Biochemist: Which surface of the target does the binder cover?

Structural biologist: The target is small ribosomal subunit protein bS18. The minibinder lies along an extended stretch rich in lysine and arginine, and reaches over neighboring loops and helices. Both the structures and the outcomes here are computed, not measured.

Biochemist: The target sequence is: MSTPKKDKNNKEVDKTDVKTPVKVRRAKKKICAFCVDKVERIDYKDVAKLKKYISERGKILPRRISGNCAKHQRQLTVAIKRARHIALLPYTAD

The starting binder, our first reference, is: PPYTIEEIDEDIYGNPYITYFFEDDLEGIKDFILNYAPEAQEFVDAVEKVYFELEAEGDPDMYNIIDYEAGKVKMEVIVDGDLNFYLSIWQ

What does D61N do? The binder's loop residue Asp61 rests against target Lys28 and makes a backbone hydrogen bond with Lys29.

Structural biologist: It ranks better and becomes the reference. Asn61 keeps both contacts, while binder Asp59 loses its salt bridge to Lys28, so the contacts don't explain the gain.

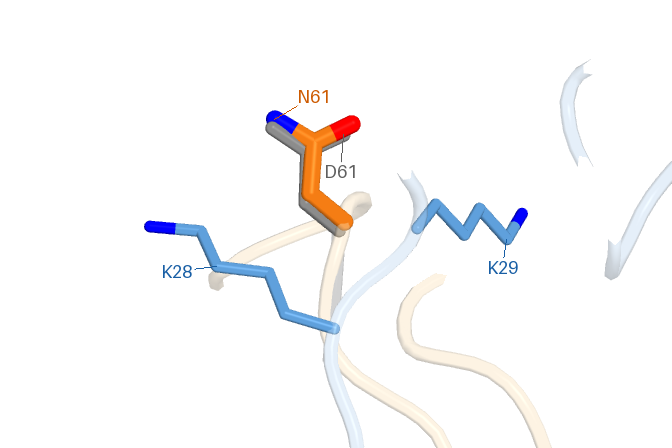
D61N beside target Lys28 and Lys29, with the old side chain gray, the new one orange and target residues blue. In every panel, a dashed line is a polar contact in that particular model; the text goes by what most predictions agree on, which may be fewer bonds.

Biochemist: And D67Y? Asp67, in the binder's third strand, pairs its backbone with target Lys23 and sits near the like-charged Glu56.

Structural biologist: The calculation strongly disfavors it. Tyr67 keeps the pairing and lies against target Lys23, Glu56 and Arg57. Removing a repulsion sounds helpful, but this charged spot may prefer a small acid.

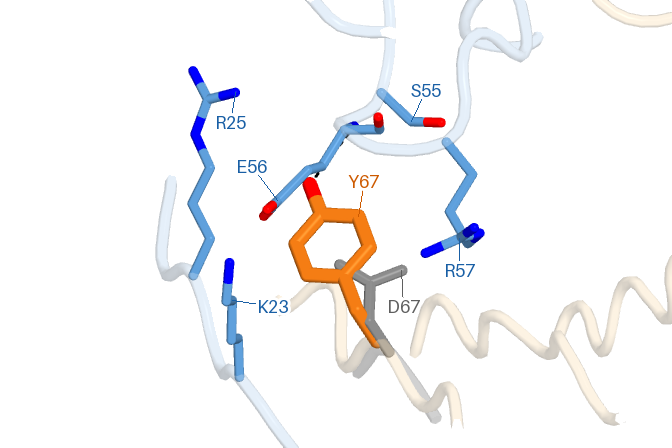
D67Y with target Lys23, Arg25, Glu56 and Arg57.

Biochemist: What about E42Y with L54M, in the binder's second helix? Glu42 hydrogen-bonds to target Thr20 and touches Pro21 and Val22; Leu54 grazes target Arg26.

Structural biologist: That design ranks far worse. Tyr42 keeps only Pro21, and Met54 has no steady partner. The lost hydrogen bond may matter, but either mutation could be responsible.

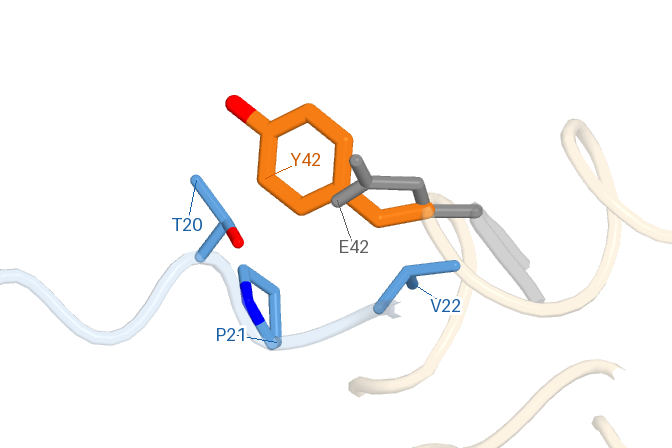
E42Y with target Thr20, Pro21 and Val22.

Biochemist: Suppose we combine E10R and D67M. Glu10, in the first strand, forms a salt bridge with target Arg84, and Asp67 pairs with Lys23.

Structural biologist: Predicted binding is much impaired. Arg10 trades the bridge for a hydrogen bond involving the backbone, and Met67 leans on target Lys23 and Glu56. Losing Asp67 is a suspect, though it isn't isolated here.

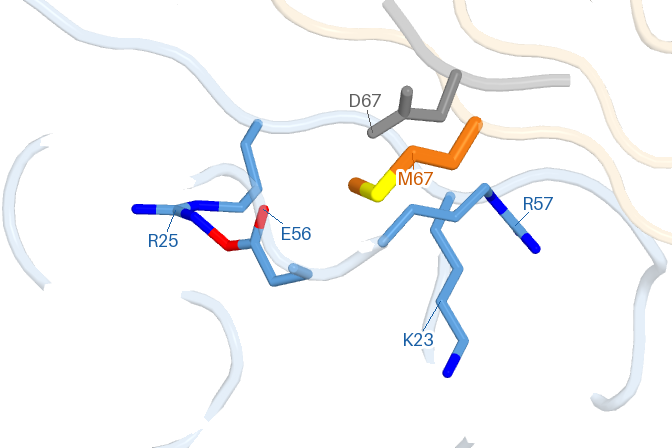
D67M with target Lys23, Arg25, Glu56 and Arg57.

Biochemist: Take E10A with Y63P. Glu10 bridges to Arg84, while Tyr63, in the third strand, pairs with target Ala27 and nestles against it, Lys28, Lys29 and Ile65.

Structural biologist: The pair ranks far worse, and the binder cannot be placed reliably. Proline lacks a backbone NH and could disrupt strand pairing, though losing the ring or Glu10 may also count.

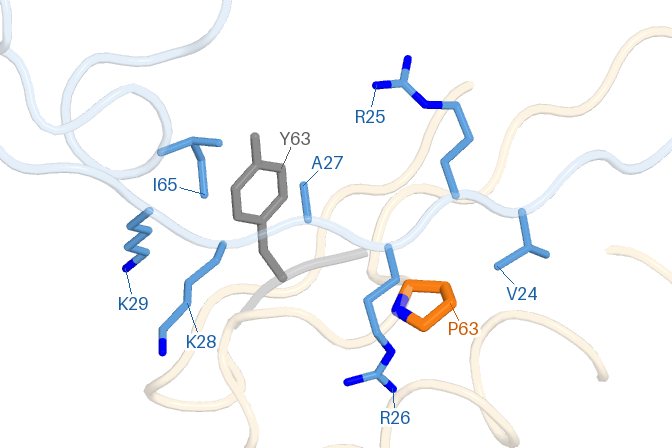
Y63P laid onto the earlier design's pose, with target Ala27, Lys28, Lys29 and Ile65.

Biochemist: How do E53D and D59N fare? Helical Glu53 has no steady contact, and loop residue Asp59 now only brushes target Lys28.

Structural biologist: They are disfavored. Neither new residue holds the target. Less negative charge near a basic surface might contribute, but the contacts say little.

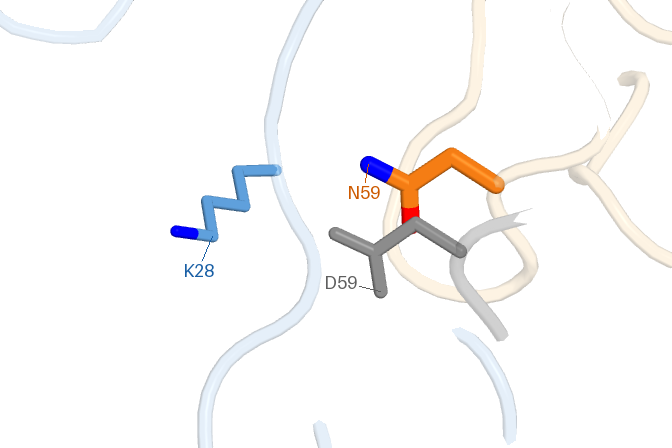
D59N near target Lys28.

Biochemist: What if Y63R alone replaces the ring lying against target Ala27 through Lys29?

Structural biologist: It is predicted to impair binding severely, leaving no trustworthy pose. Arginine can still pair its backbone, so the tyrosine side chain probably matters, and positive charge would suit those lysines poorly.

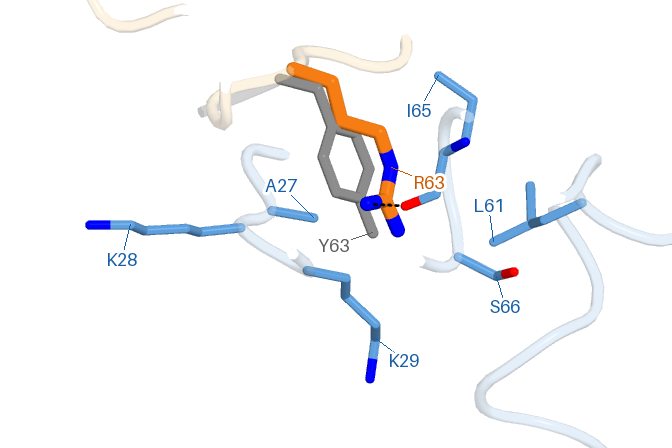
Y63R with target Ala27, Lys28, Lys29 and Ile65.

Biochemist: And I12E? The binder's loop residue Ile12 sits against target Ile54 and Gly58, with a backbone hydrogen bond to the glycine.

Structural biologist: It ranks much worse. Glu12 makes no lasting contact, and binder Glu10 loses its bridge. A carboxylate likely cannot replace a hydrophobic anchor.

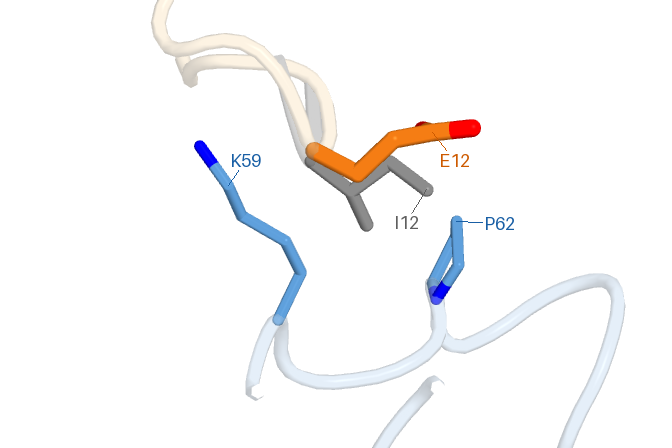
I12E with target Lys59 and Pro62, the old binder laid onto the new pose.

Biochemist: Consider N61F with D67E. Asn61 contacts target Lys28 and Lys29, and Asp67 lies by Lys23 and Glu56.

Structural biologist: The calculation is strongly against them. Phe61 keeps its contacts and Glu67 adds a salt bridge to target Arg57, but binder Glu10, Glu42 and Tyr86 each lose a contact. Larger side chains may shift the fit.

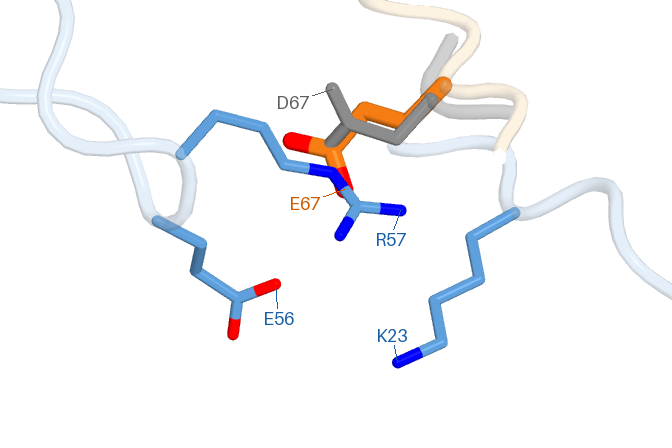
D67E with target Lys23, Glu56 and Arg57.

Biochemist: What about D9Q and E57S? Asp9, in the first strand, bridges to target Lys81, and helical Glu57 to target Arg26.

Structural biologist: Together they rank far worse. Neither replacement keeps a steady contact. Losing two salt bridges is the likely cost, in unknown shares.

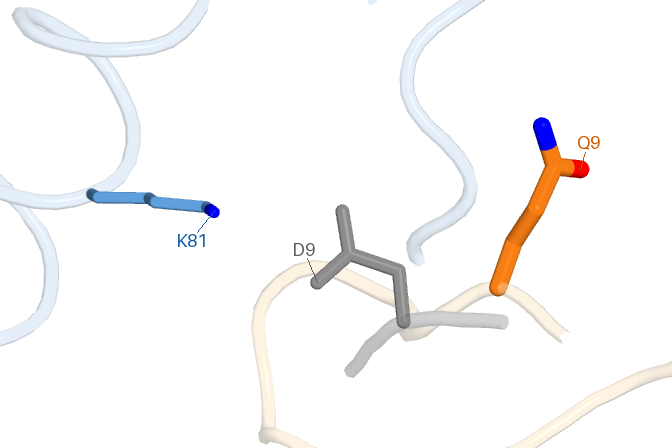
D9Q near target Lys81.

Biochemist: And E42W with I66L? Glu42 contacts target Thr20 through Val22, and Ile66, in the third strand, touches Val24.

Structural biologist: This design is heavily disfavored. Trp42 lies on target Lys15 and Thr20 without the hydrogen bond, and Leu66 touches Val22 and Val24. The bulky ring may displace the target's chain, though leucine also favors strands less than isoleucine does.

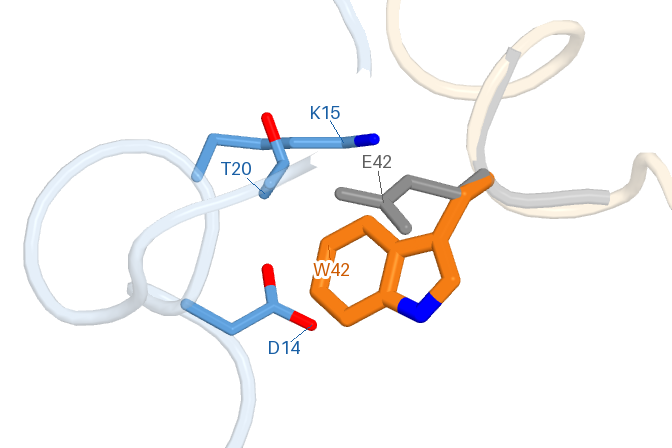
E42W with target Asp14, Lys15 and Thr20, the old binder laid onto the new pose.

Biochemist: How about D80E? Asp80, in the fourth strand, bridges to target Lys29 and touches target Ile65.

Structural biologist: It ranks far worse. The bridge survives, but the Ile65 contact goes, and binder Tyr86 comes away from target Pro62 and Ile65. One extra methylene apparently unsettles that packing.

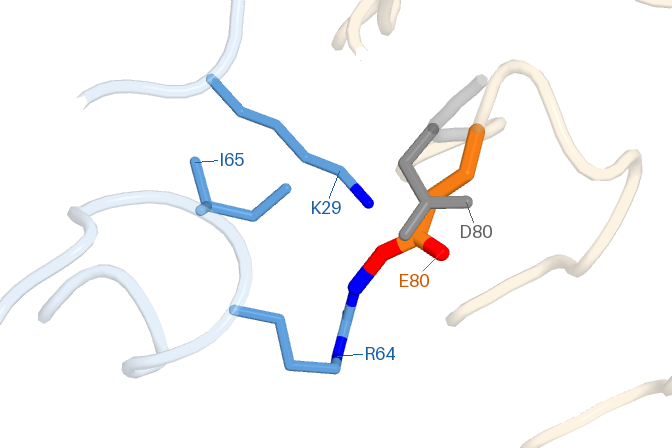
D80E with target Lys29, Arg64 and Ile65.

Biochemist: What does N64Y do? Asn64, in the third strand, hydrogen-bonds to target Arg26 and the backbone of Arg25.

Structural biologist: It is predicted to impair binding. Tyr64 still bonds to Arg26 and reaches Val24, but the bond to Arg25 disappears, as does binder Asp80's bridge. The compact amide seems to fit better.

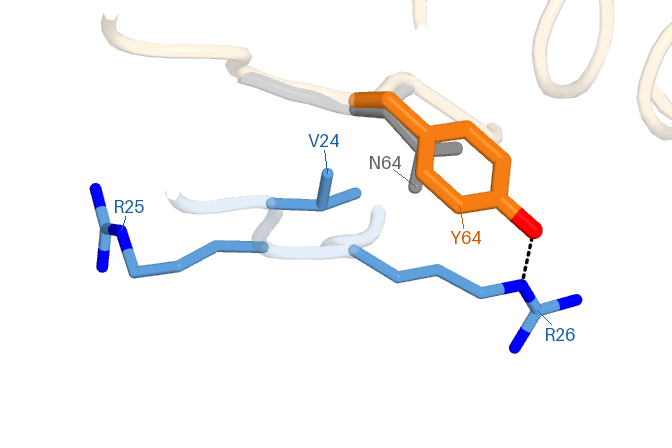
N64Y with target Val24, Arg25 and Arg26.

Biochemist: And N61Y with D67V, where the old residues pair with target Lys29 and Lys23?

Structural biologist: The design ranks much worse. Both pairings persist, Tyr61 lies on Lys28 and Lys29, and Val67 on target Glu56 and Arg57. This fits a preference for Asp67, without clearing Tyr61.

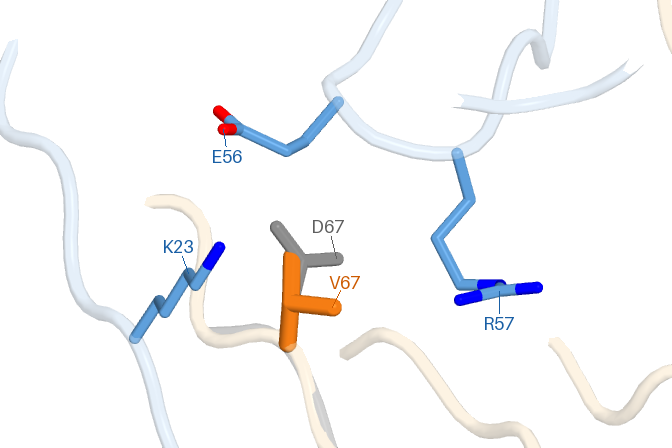
D67V with target Lys23, Glu56 and Arg57.

Biochemist: Take E57R and D80Y, replacing the partners of target Arg26 and Lys29.

Structural biologist: They are strongly disfavored, and the pose becomes uncertain. Presumably both bridges go, with binder Arg57 now repelling Arg26.

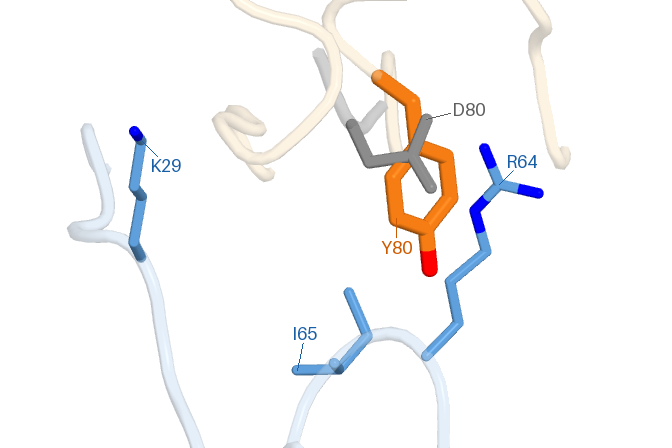
D80Y with target Lys29, Arg64 and Ile65.

Biochemist: What about E10R with E69D? Glu10 bridges to target Arg84; Glu69, in the third strand, pairs with Pro21 and bridges to target Arg57.

Structural biologist: The calculation favors this design, and it becomes the reference. Asp69 keeps both interactions, while Arg10 has no steady partner. The Arg84 bridge thus looks dispensable, but the source of the gain is unclear.

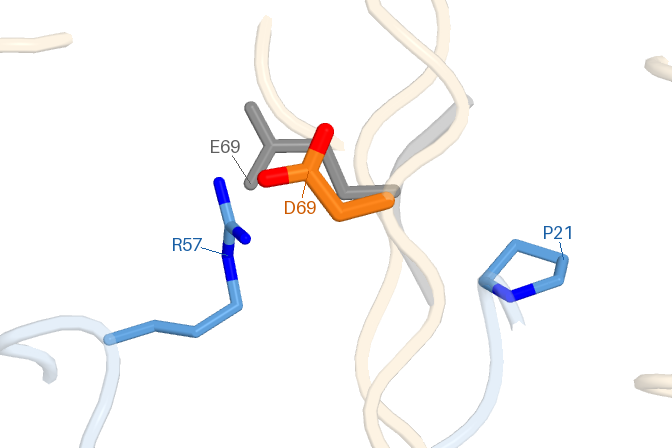
E69D with target Pro21 and Arg57.

Biochemist: And I65W? The binder's Ile65, in the third strand, contacts the target only by backbone pairing with Arg25.

Structural biologist: It ranks far worse. Trp65 presses on target Arg25, Ile54, Ser55 and Leu61, but binder Asp80 loses Lys29. The ring may wedge the surfaces apart.

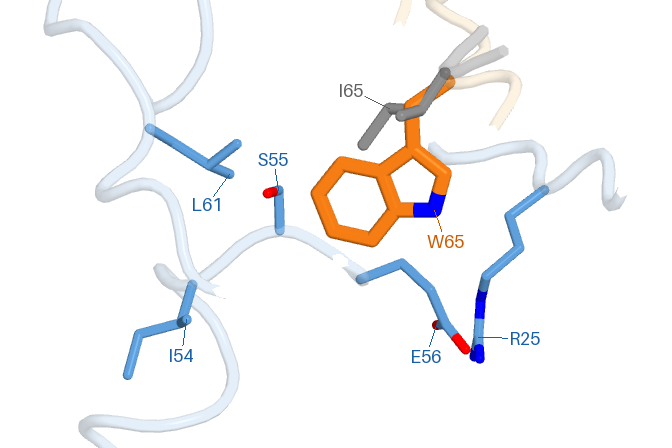
I65W with target Arg25, Ile54, Ser55 and Leu61.

Biochemist: How do E7R and F43L fare? Glu7, in the first strand, grazes target Lys59 and Ile60, and helical Phe43 grazes Val22.

Structural biologist: They are predicted to improve binding, and both enter the reference. Arg7 sits near the like-charged target Lys81, and Leu43 still only skims Val22. Binder Tyr68 gains Val22 as Glu42 shifts to Pro21, so repacking might help, but neither mutation can take the credit.

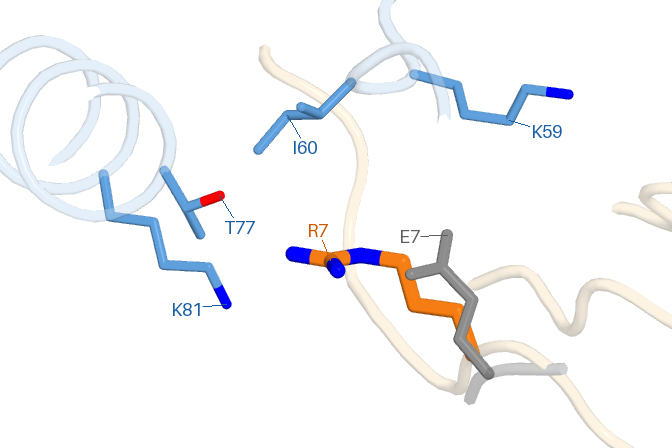
E7R with target Lys59, Ile60, Thr77 and Lys81.

Biochemist: And I12E with F21K? Ile12 now touches target Ile54, Gly58 and Pro90, and Phe21, in the second strand, just reaches target Arg64.

Structural biologist: The design ranks far worse, with no dependable pose. I12E was already costly alone; Lys21 might add repulsion from Arg64.

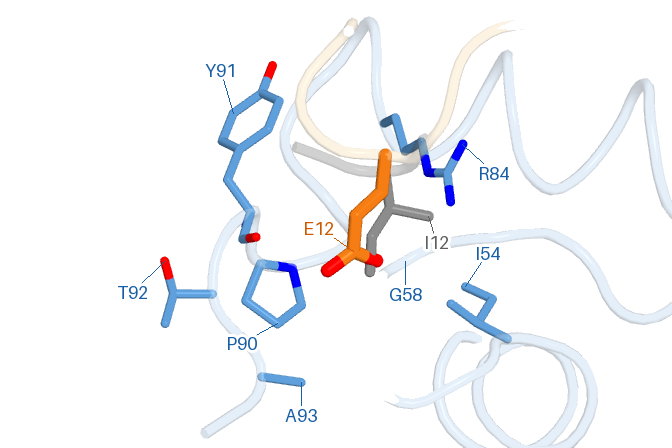
I12E with target Ile54, Gly58, Arg84 and Pro90.

Biochemist: Which design is best overall?

Structural biologist: The one carrying E7R, E10R, F43L, D61N and E69D. It ranks far better than the start, with a confidently predicted interface. Its sequence is: PPYTIERIDRDIYGNPYITYFFEDDLEGIKDFILNYAPEAQELVDAVEKVYFELEAEGDPNMYNIIDYDAGKVKMEVIVDGDLNFYLSIWQ

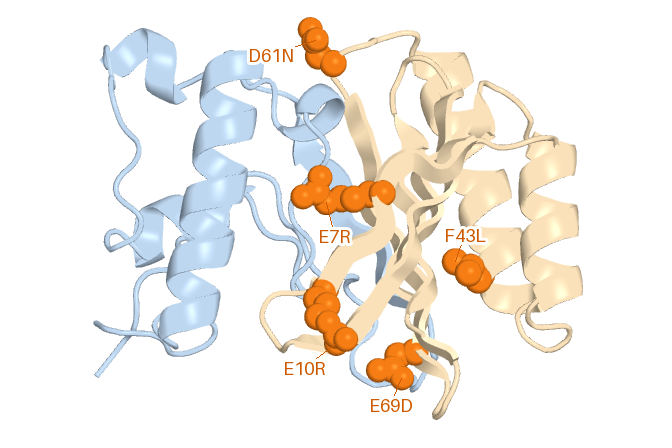
The final complex, with the target pale blue, the binder pale orange and side chains that differ from the start as orange spheres.

Biochemist: So what does this target want from a binder?

Structural biologist: The predictions favor backbone pairing from binder positions 61 to 69 along target Pro21 to Lys29. That segment does best with an aromatic Tyr63, a compact amide at 64, a modest hydrophobe at 65 and aspartate at 67. Hydrophobic Ile12 anchors the binder by target Ile54 and Gly58, and the short Asp80 meets Lys29. The best design also keeps acids at binder positions 9, 57, 69 and 76, facing target Lys81, Arg26, Arg57 and Lys59, though none is tested alone.

The predictions argue against charge at 12, arginine or proline at 63, and larger side chains at 64, 65, 67 or 80. Extra contacts there do not mean a better rank, and the favored mutations are conservative or lie at the edge of the interface.